The face of the target that the starting binder covered was a patch of strands rich in aromatic side chains, bordered by loops that carried an arginine and a lysine. That target was a WxcM-like domain-containing protein from Aeromonas, and the binder was a nanobody, a single antibody domain that makes most of its contacts through three loops, CDR1 to CDR3. Every structure here was modelled and every ranking was computed from how the modelled interface scored; nothing was measured.

Target sequence: MEKIKIYDLKRSYDDRGWFLKVINGSEPYHSELIGDIYFVCGRQKGIRGNHYHIKTDEWFCVITGSCSLHLTDIDSCEKLVLELDEANPRMIHVPHGIAHAFVNTNNEEFTVVAFTNSIFDKNDTIPYIVVE

Starting nanobody, the first reference: QVQLVETGGGLVQPGGSLRLSCAASGFNLDDYNVGWARQVPGKGLEWVSYILEDGTAYYQDSVKGRFTISRDNAKSTVYLQMNSLKPEDTAVYYCATELASDYYDNYKISWGQGTQVTVSS

Computed backbone of the complex, before any changes:
Amino acid sequence: MEKIKIYDLKRSYDDRGWFLKVINGSEPYHSELIGDIYFVCGRQKGIRGNHYHIKTDEWFCVITGSCSLHLTDIDSCEKLVLELDEANPRMIHVPHGIAHAFVNTNNEEFTVVAFTNSIFDKNDTIPYIVVE
Amino acid sequence: QVQLVETGGGLVQPGGSLRLSCAASGFNLDDYNVGWARQVPGKGLEWVSYILEDGTAYYQDSVKGRFTISRDNAKSTVYLQMNSLKPEDTAVYYCATELASDYYDNYKISWGQGTQVTVSS
């Protein structure tokens, strides 16, 4: 699925903890305008998402835990599943017109940080069942 | 309390028509997007049509040109006019509204109890 862009991120560790830079200003993989930044948590055996946006692009990174990100291009019907986890942090650019859902098949919660290129608009969000 | 009640289902022959109604109560329909999803026997749930508060409508490809979603905010009702019905349209049809959320990951959907549509000769 060529519309999906994936960027490897680096989590650095030392005896005090870890550091993860999710927006890297020296490699601008996002739009210059940031609309919203938010976190979402997926509980054990839960599903988050099941929608696409008409105009808004989103960028996702799994901060803690692990999940499967399920993607469907609503125009081509092409599907992609990405396995995401905190040990190998990646920024996933999901453009508008790509339906998406996060699936937690694990016993632990996962947390995603997201940012967008537009402010929230409920009329920009169309429900679409990618996974049930 | 938020409530959605579907009516208008039934048995119809292939090529026939039905009009589904979704009566809304407990919230102001004017401010909400509303849709129809269906549970096809032996398959999962799928969205059929979705109408925004401004009247803009979206349709699944398999129903485009045959189904029309509309809203009458004065009657707090959303309709699904189903024409040229086919056996594969047989399903339980649910009305649903997305309650307002300020998150891109919106899961606060209120569902009706459903109405059966059976298309059979």
């Amino acid at each position: 699925m060529e519309k999906i862009k994936i960027y490897d991120l680096k989590r650095s560790y030392d005896d005090r903890g870890w550091f993860l830079k999710v927006i890297n200003g020296s490699e601008p993989y996002h739009s210059e305008l940031i609309g919203d930044i938010y976190f979402v948590c997926g509980r054990q055996k839960g599903i988050r998402g099941n929608h696409y946006h008409i105009k808004t692009d989103e960028w996702f990174c799994v901060i803690t835990g692990s999940c499967s990100l399920h993607l469907t291009d609503i125009d081509s019907c092409e599907k992609l599943v990405l396995e995401l986890d905190e040990a190998n942090p990646r920024m996933i650019h999901v453009p508008h017109g790509i339906a998406h859902a996060f699936v937690n098949t694990n016993n632990e919660e996962f947390t995603v940080v997201a940012f967008t290129n537009s402010i929230f608009d409920k009329n920009d969000t169309i429900p679409y069942i990618v996974v049930e | 309390q938020v409530q959605l009640v579907e009516t208008g289902g039934g048995l119809v022959q292939p090529g026939g028509s039905l009009r589904l109604s979704c009566a809304a109560s407990g919230f102001n329909l004017d401010d909400y997007n509303v849709g129809w999803a269906r549970q096809v026997p032996g398959k999962g749930l799928e969205w059929v049509s979705y109408i925004l508060e401004d009247g803009t409508a979206y349709y699944q490809d398999s129903v485009k040109g045959r189904f029309t979603i509309s809203r009458d905010n004065a009657k707090s009702t959303v309709y699904l006019q189903m024409n040229s019905l086919k056996p594969e349209d047989t399903a339980v049809y649910y009305c649903a509204t997305e309650l307002a959320s300020d998150y891109y990951d919106n899961y606060k959907i209120s569902w009706g109890q459903g109405t059966q549509v059976t298309v059979s000769s």

Numbering ran sequentially along each chain. In the starting pose, CDR3 did much of the work: the binder's Tyr104 reached the target's Asp36, Tyr38, Thr116 and Phe120, while Asp105 formed a salt bridge with the target's Arg48. On the other side, Glu53 in CDR2 paired with the target's Lys122. Each design below was compared with the reference, the best design so far.

The first design carried Tyr50Ile/Tyr103Asp/Asn106Asp. In CDR2, Tyr50 had packed against the target's Ile126 and Pro127. The two CDR3 residues had made only slight contact, Tyr103 with Phe120 and Asn106 with Gly49. The design ranked far worse, and the starting nanobody remained the reference. The model gave no reliable placement, so no new contacts could be read. One plausible cause was the negative charge that Asp103 brought towards the nonpolar ring of Phe120.

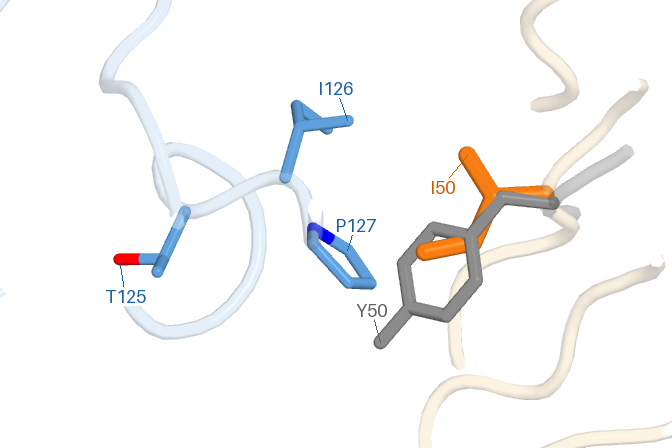
Close-up of Tyr50Ile near the target's Thr125, Ile126 and Pro127, with the old side chain in gray, the new one in orange and target residues in blue. These views use one predicted model apiece and draw its polar contacts as dashes; some don't hold up in repeat predictions, and the text doesn't count them.

Next came Asp31Trp/Glu53Met/Tyr58Arg. Asp31, in CDR1, had used its backbone to hydrogen-bond Lys122. Glu53 had held its salt bridge with Lys122 and also hydrogen-bonded to Asn123, and Tyr58, in CDR2, had rested on Ile54 and Ile126. This design was expected to reduce affinity greatly, so the reference did not change. Again the modelled pose was too uncertain to interpret. Arg58 would have set a charge against two isoleucines, which may have contributed.

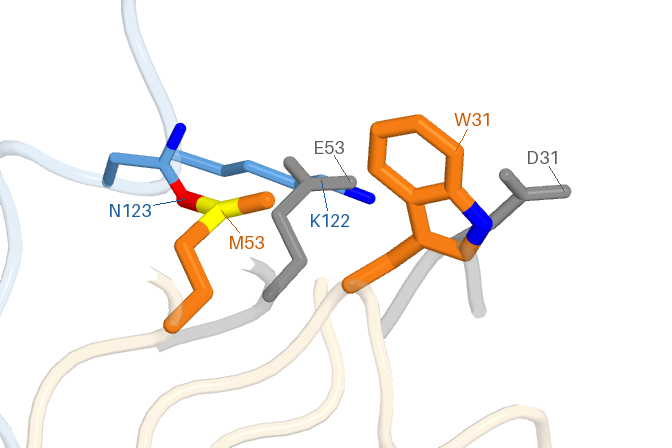
Close-up of Glu53Met and Asp31Trp beside the target's Lys122 and Asn123.

The design after that stayed within CDR3: Glu98Trp/Ser101Leu/Tyr103Pro. None of the old residues had done much, with Glu98 lightly touching Thr125 and the other two lightly touching Phe120. It ranked far better and became the new reference, carrying all three substitutions forward. Trp98 packed on Pro127 and its side chain hydrogen-bonded to the backbone of Thr125. Pro103 lay against Tyr38 and Phe120, while Leu101 still made only slight contact. The whole pose shifted: the binder's Trp47 gained packing on Ile126 and a hydrogen bond to the backbone of Pro127, and Tyr50 gained a hydrogen bond to the target's Tyr52. Hydrogen bonds from Asp31, Asn33 and Leu45 were lost. The added nonpolar surface probably suited this patch, but the three changes came together and cannot be credited separately.

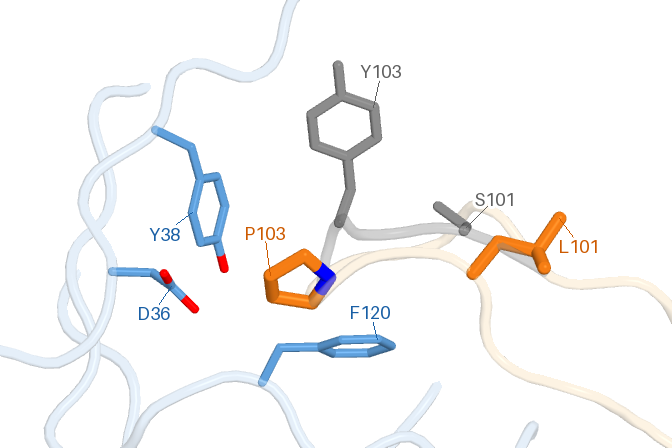
Close-up of Tyr103Pro and Ser101Leu near the target's Asp36, Tyr38 and Phe120.

Asn28Thr/Glu53Thr/Tyr104Ser followed. Asn28 had no steady contact with the target, and Glu53 had its salt bridge with Lys122 and hydrogen bond to Asn123. In the new reference, Tyr104 was packed among Tyr38, Val40, Arg48, Gly49, His51, Phe60, His100 and Phe102, with hydrogen bonds to His51 and His100. The design ranked about level with the reference, which was kept. Thr53 held on to the Asn123 hydrogen bond but lost the salt bridge, and Ser104 was left with only light contacts. The contacts do not explain why losing so much cost so little.

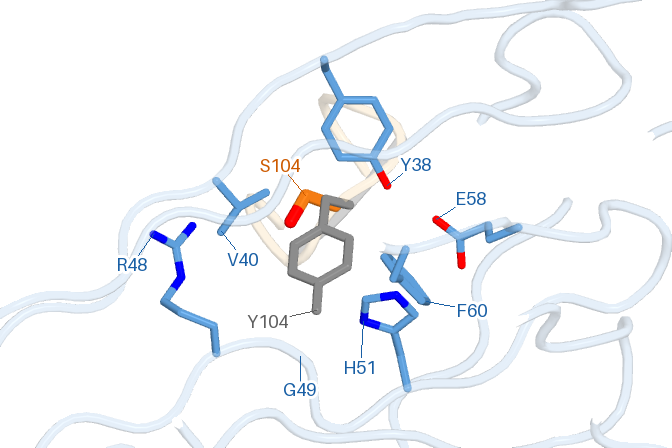
Close-up of Tyr104Ser among the target's Tyr38, Val40, Arg48, Gly49, His51, Glu58 and Phe60.

Positions 53 and 104 changed again in Glu53Ile/Asp54Thr/Tyr104Lys. Glu53 and Tyr104 had the contacts just described, and Asp54 had packed on Asn123. Affinity was expected to fall sharply, and the reference stood. No trustworthy pose emerged. Lys104 would have brought a positive charge towards Arg48, a likely source of repulsion that neutral Ser104 had avoided.

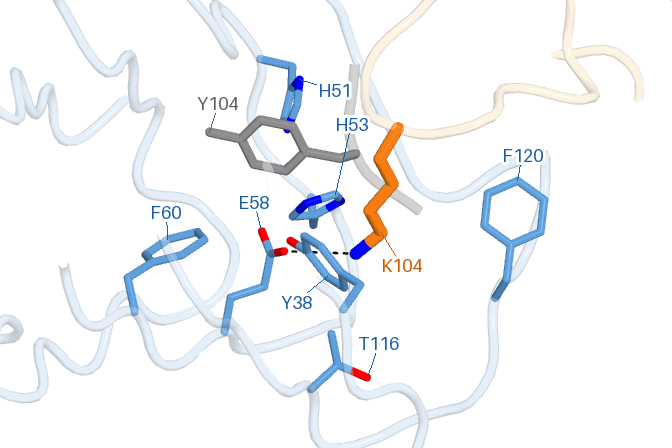
Close-up of Tyr104Lys near the target's Tyr38, His51, His53, Glu58, Phe60, Thr116 and Phe120.

Another design combined Tyr50Met/Asp54Glu/Tyr104Leu. It replaced Tyr50, which packed on Ile126 and hydrogen-bonded to Tyr52, along with Asp54 on Asn123 and the well-packed Tyr104. It ranked worse, though not drastically, and was not adopted. Met50 kept Ile126 but lost the bond to Tyr52, and Glu54 only grazed Asn123. Leu104 still packed on Val40, Arg48, Gly49 and His51, and its backbone still bonded to His51, but the His100 hydrogen bond and the packing on Tyr38, Phe60 and Phe102 were gone. New contacts from Leu52 and Tyr58 to Ile54, and from Ala100 to Thr125, did not make up for this. Nonpolar Met and Leu cannot replace the tyrosines' side-chain hydrogen bonds, which may explain part of the drop.

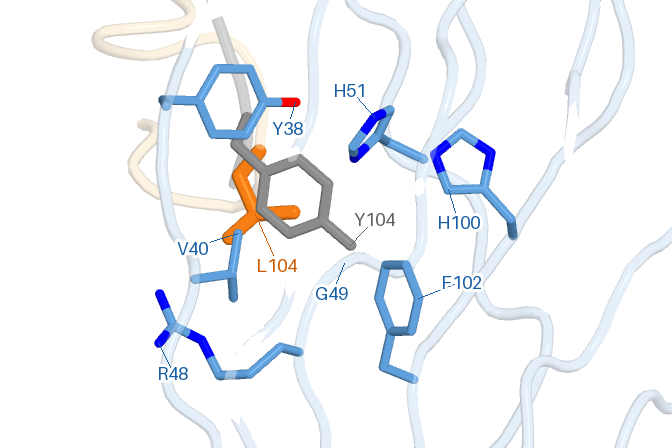
Close-up of Tyr104Leu among the target's Tyr38, Val40, Arg48, Gly49, His51, His100 and Phe102.

With Asn33Tyr/Pro103Ile/Asp105Gln, the substitutions spanned CDR1 and CDR3. Asn33 had lightly touched Lys122 and Asn123, and Pro103 had packed on Tyr38 and Phe120. Asp105 had its salt bridge with Arg48 and a side-chain hydrogen bond to the backbone of Gly49. The design ranked far worse, leaving the reference in place, and its contacts could not be modelled with confidence. Glutamine is uncharged and could not have kept the salt bridge, one probable reason among three changes.

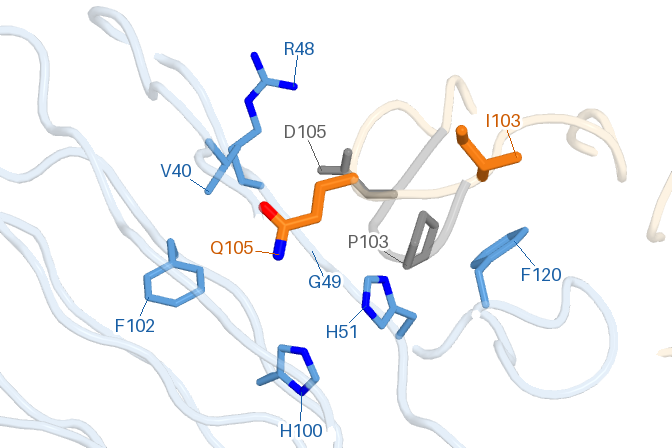
Close-up of Asp105Gln and Pro103Ile near the target's Val40, Arg48, Gly49, His51, His100, Phe102 and Phe120.

Leu101Lys/Pro103Thr/Asp105Glu revisited two of those positions. Leu101 had only brushed Phe120; Pro103 and Asp105 had the contacts just given. The prediction was again a large loss, so the reference was unchanged, and the pose was unreliable. Glutamate keeps aspartate's charge but is longer, so it may have fitted poorly beside Arg48 and Gly49.

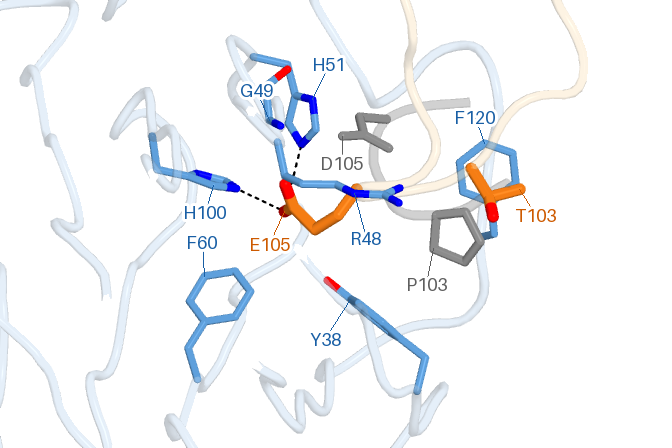
Close-up of Asp105Glu and Pro103Thr near the target's Tyr38, Arg48, Gly49, His51, Phe60, His100 and Phe120.

In Tyr50Asp/Leu99Lys/Tyr107Arg, all three new side chains were charged. Tyr50 had met Tyr52 and Ile126, Leu99 had lightly touched Lys122, and Tyr107 had packed on Pro127 while its side chain hydrogen-bonded to the backbone of Asn50. This design, too, ranked far worse than the reference, which was retained. No dependable contacts could be assigned. Lys99 would have approached Lys122 with like charge, a plausible penalty.

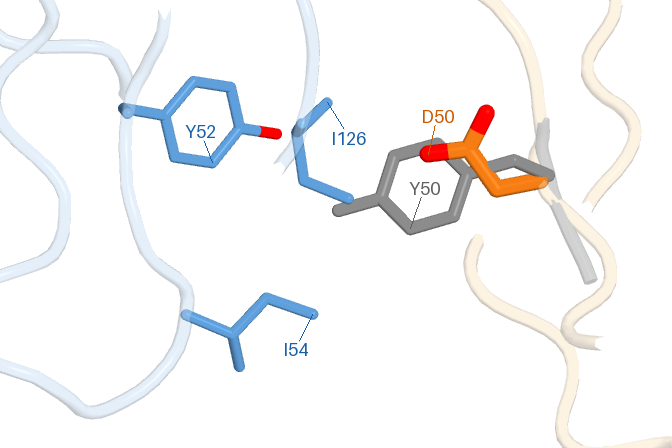
Tyr50Asp laid onto the reference pose, near the target's Tyr52, Ile54 and Ile126.

Trp98Val/Pro103Gln/Asp105Glu replaced three CDR3 residues: Trp98, bound to Thr125 and Pro127; Pro103, on Tyr38 and Phe120; and Asp105, paired with Arg48. It was expected to reduce affinity greatly, and the reference held. This time the contacts could be read. Val98 had no steady contact, and Gln103 kept only Phe120. Glu105 lost the salt bridge and moved among Tyr38, Val40, Phe60 and Phe102; it hydrogen-bonded to Arg48, Gly49 and His100 but sat close to the target's Glu58. The pose shifted, and Trp47 and Tyr50 lost their hydrogen bonds to Pro127 and Tyr52. Repulsion between the two glutamates probably added to the cost.

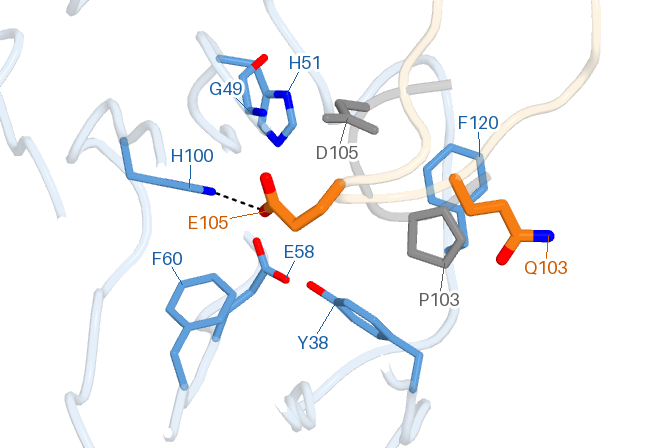
Close-up of Asp105Glu and Pro103Gln near the target's Tyr38, Gly49, His51, Glu58, Phe60, His100 and Phe120.

Tyr50Val/Asp54Leu/Ala100Gly took away Tyr50's contacts with Tyr52 and Ile126, Asp54's packing on Asn123, and Ala100's packing on Phe120 and Lys122. The design ranked far worse, and the reference was kept. Its placement was too doubtful to describe. Valine is smaller than tyrosine and cannot form the side-chain hydrogen bond to Tyr52, which may have mattered.

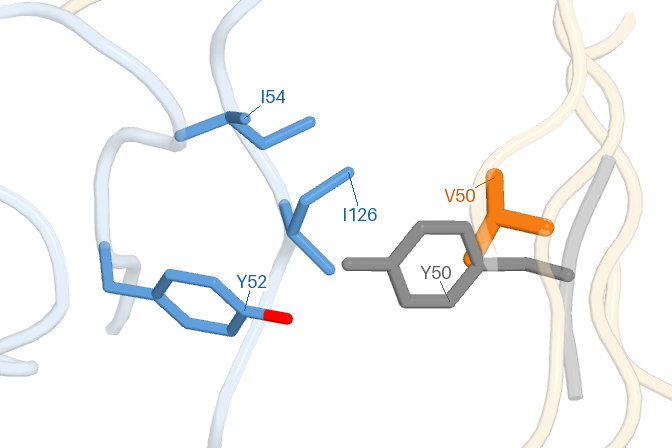
Close-up of Tyr50Val near the target's Tyr52, Ile54 and Ile126.

Leu29Phe/Val34Ala/Leu52Val came next. Leu29 and Val34, both in CDR1, had no steady contact with the target, while Leu52, in CDR2, had packed on Asn123. This design was expected to enhance affinity, ranked better and became the new reference. Val52 still packed on Asn123, and Tyr50 and Tyr58 both gained packing on Ile54, while Asp54 lost its packing on Asn123. The smaller Val52 may have let its neighbors settle differently, but the contacts cannot divide the credit.

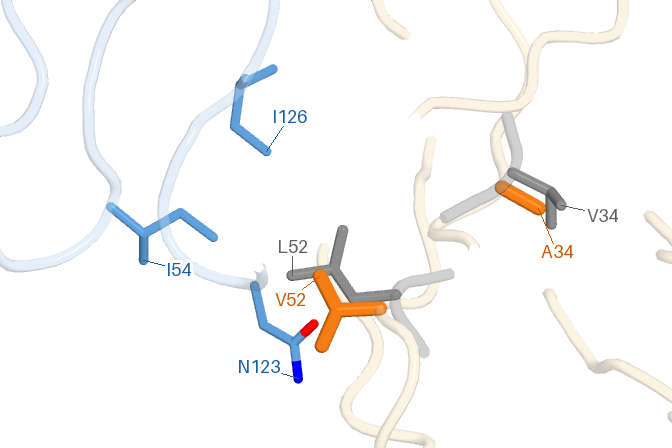
Close-up of Leu52Val and Val34Ala near the target's Ile54, Asn123 and Ile126.

On this reference, Asp54Glu/Tyr58Met/Asp102Ser was tried. Asp54 now only lightly touched Asn123, Tyr58 packed on Ile54, and Asp102 made slight contact with Phe120. The design ranked far worse and was dropped, with no clear pose. Methionine lacks tyrosine's aromatic ring, so poorer packing on Ile54 is a reasonable guess.

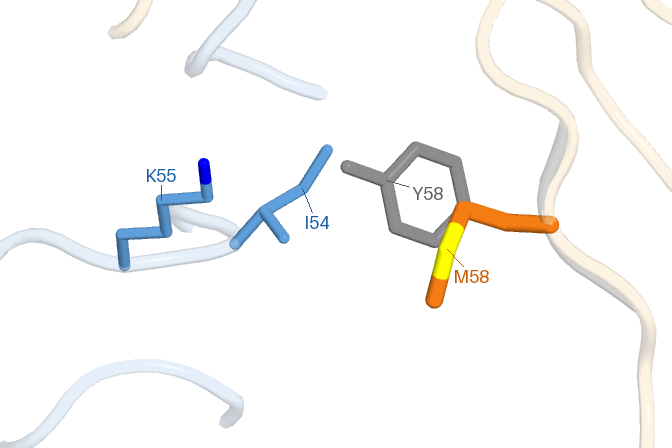
Tyr58Met laid onto the reference pose, near the target's Ile54 and Lys55.

Glu53Leu/Ala100Thr/Pro103Trp replaced Glu53, with its salt bridge to Lys122; Ala100, on Phe120 and Lys122; and Pro103, on Asp36, Tyr38 and Phe120. It ranked worse, by a moderate margin, and the reference remained. Leu53 packed on Lys122, and its backbone bonded to Asn123. Thr100 touched Phe120 and Thr125. Trp103 hydrogen-bonded to Asp36 and spread over Tyr38, His53, Thr56, Thr116, Ile119 and Phe120. Yet Tyr104 lost its packing on His100 and Phe102, perhaps because the much larger Trp103 disturbed it.

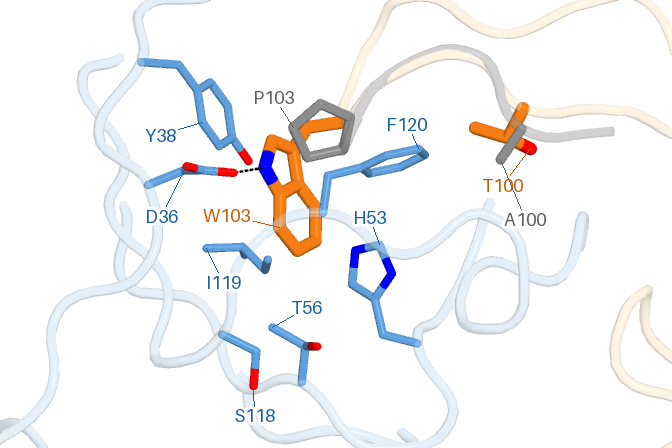
Close-up of Pro103Trp and Ala100Thr near the target's Asp36, Tyr38, His53, Thr56, Ser118, Ile119 and Phe120.

Asp31Asn/Tyr107Gln/Ile109Leu altered Asp31, whose backbone bonded to Lys122; Tyr107, which packed on Pro127 and bonded to the backbone of Asn50; and Ile109, also on Pro127. It ranked far worse, and the reference stood. The pose could not be trusted. Glutamine offers no aromatic ring to Pro127, a possible cause.

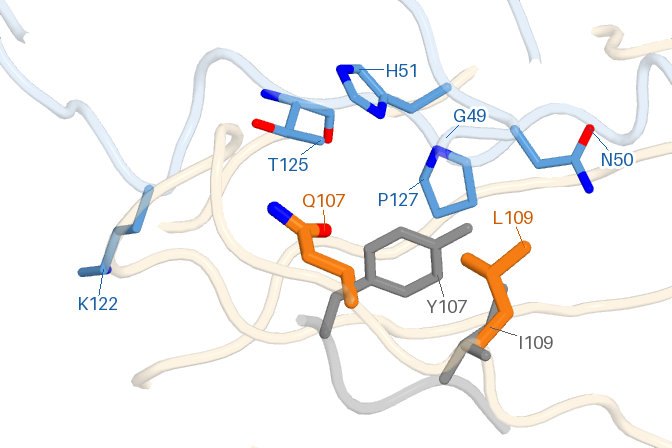
Tyr107Gln and Ile109Leu laid onto the reference pose, near the target's Gly49, Asn50, His51, Lys122, Thr125 and Pro127.

The best design overall was therefore the one that joined Glu98Trp/Ser101Leu/Tyr103Pro with Leu29Phe/Val34Ala/Leu52Val, and it ranked far better than the start.

Best design: QVQLVETGGGLVQPGGSLRLSCAASGFNFDDYNAGWARQVPGKGLEWVSYIVEDGTAYYQDSVKGRFTISRDNAKSTVYLQMNSLKPEDTAVYYCATWLALDPYDNYKISWGQGTQVTVSS

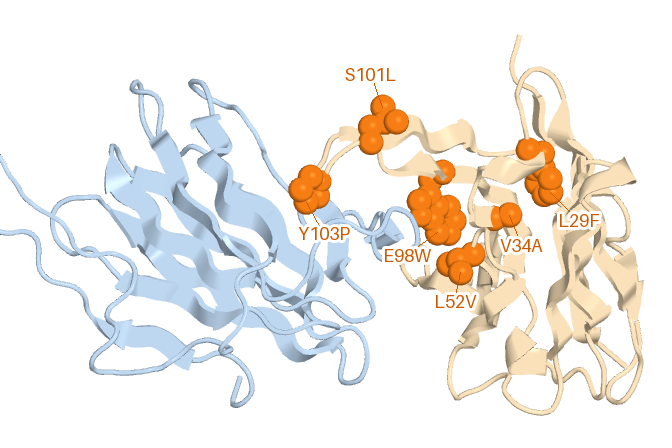
The whole complex, with the target in pale blue, the binder in pale orange and the side chains that differ from the start as orange spheres.

What this target wants, as far as the predictions show, is an aromatic and nonpolar surface framed by well-placed negative charge. They favor tyrosine at 50, 58 and 107, against Tyr52, Ile54, Ile126 and Pro127: every replacement tried there ranked worse, though always alongside other changes. They favor tryptophan at 98, over Thr125 and Pro127, and compact proline at 103, beside Tyr38 and Phe120. At 105 they favor aspartate facing Arg48, since neither glutamine nor the longer glutamate ranked well in company. Glutamate at 53 suits Lys122, but threonine appeared in a design that held level, so that salt bridge may not be essential. Tyrosine at 104 makes many contacts, yet serine was tolerated in that same design. What the predictions advise against is positive charge near Arg48 or Lys122, negative charge near Glu58, and the loss of aromatic rings over the isoleucines and Pro127.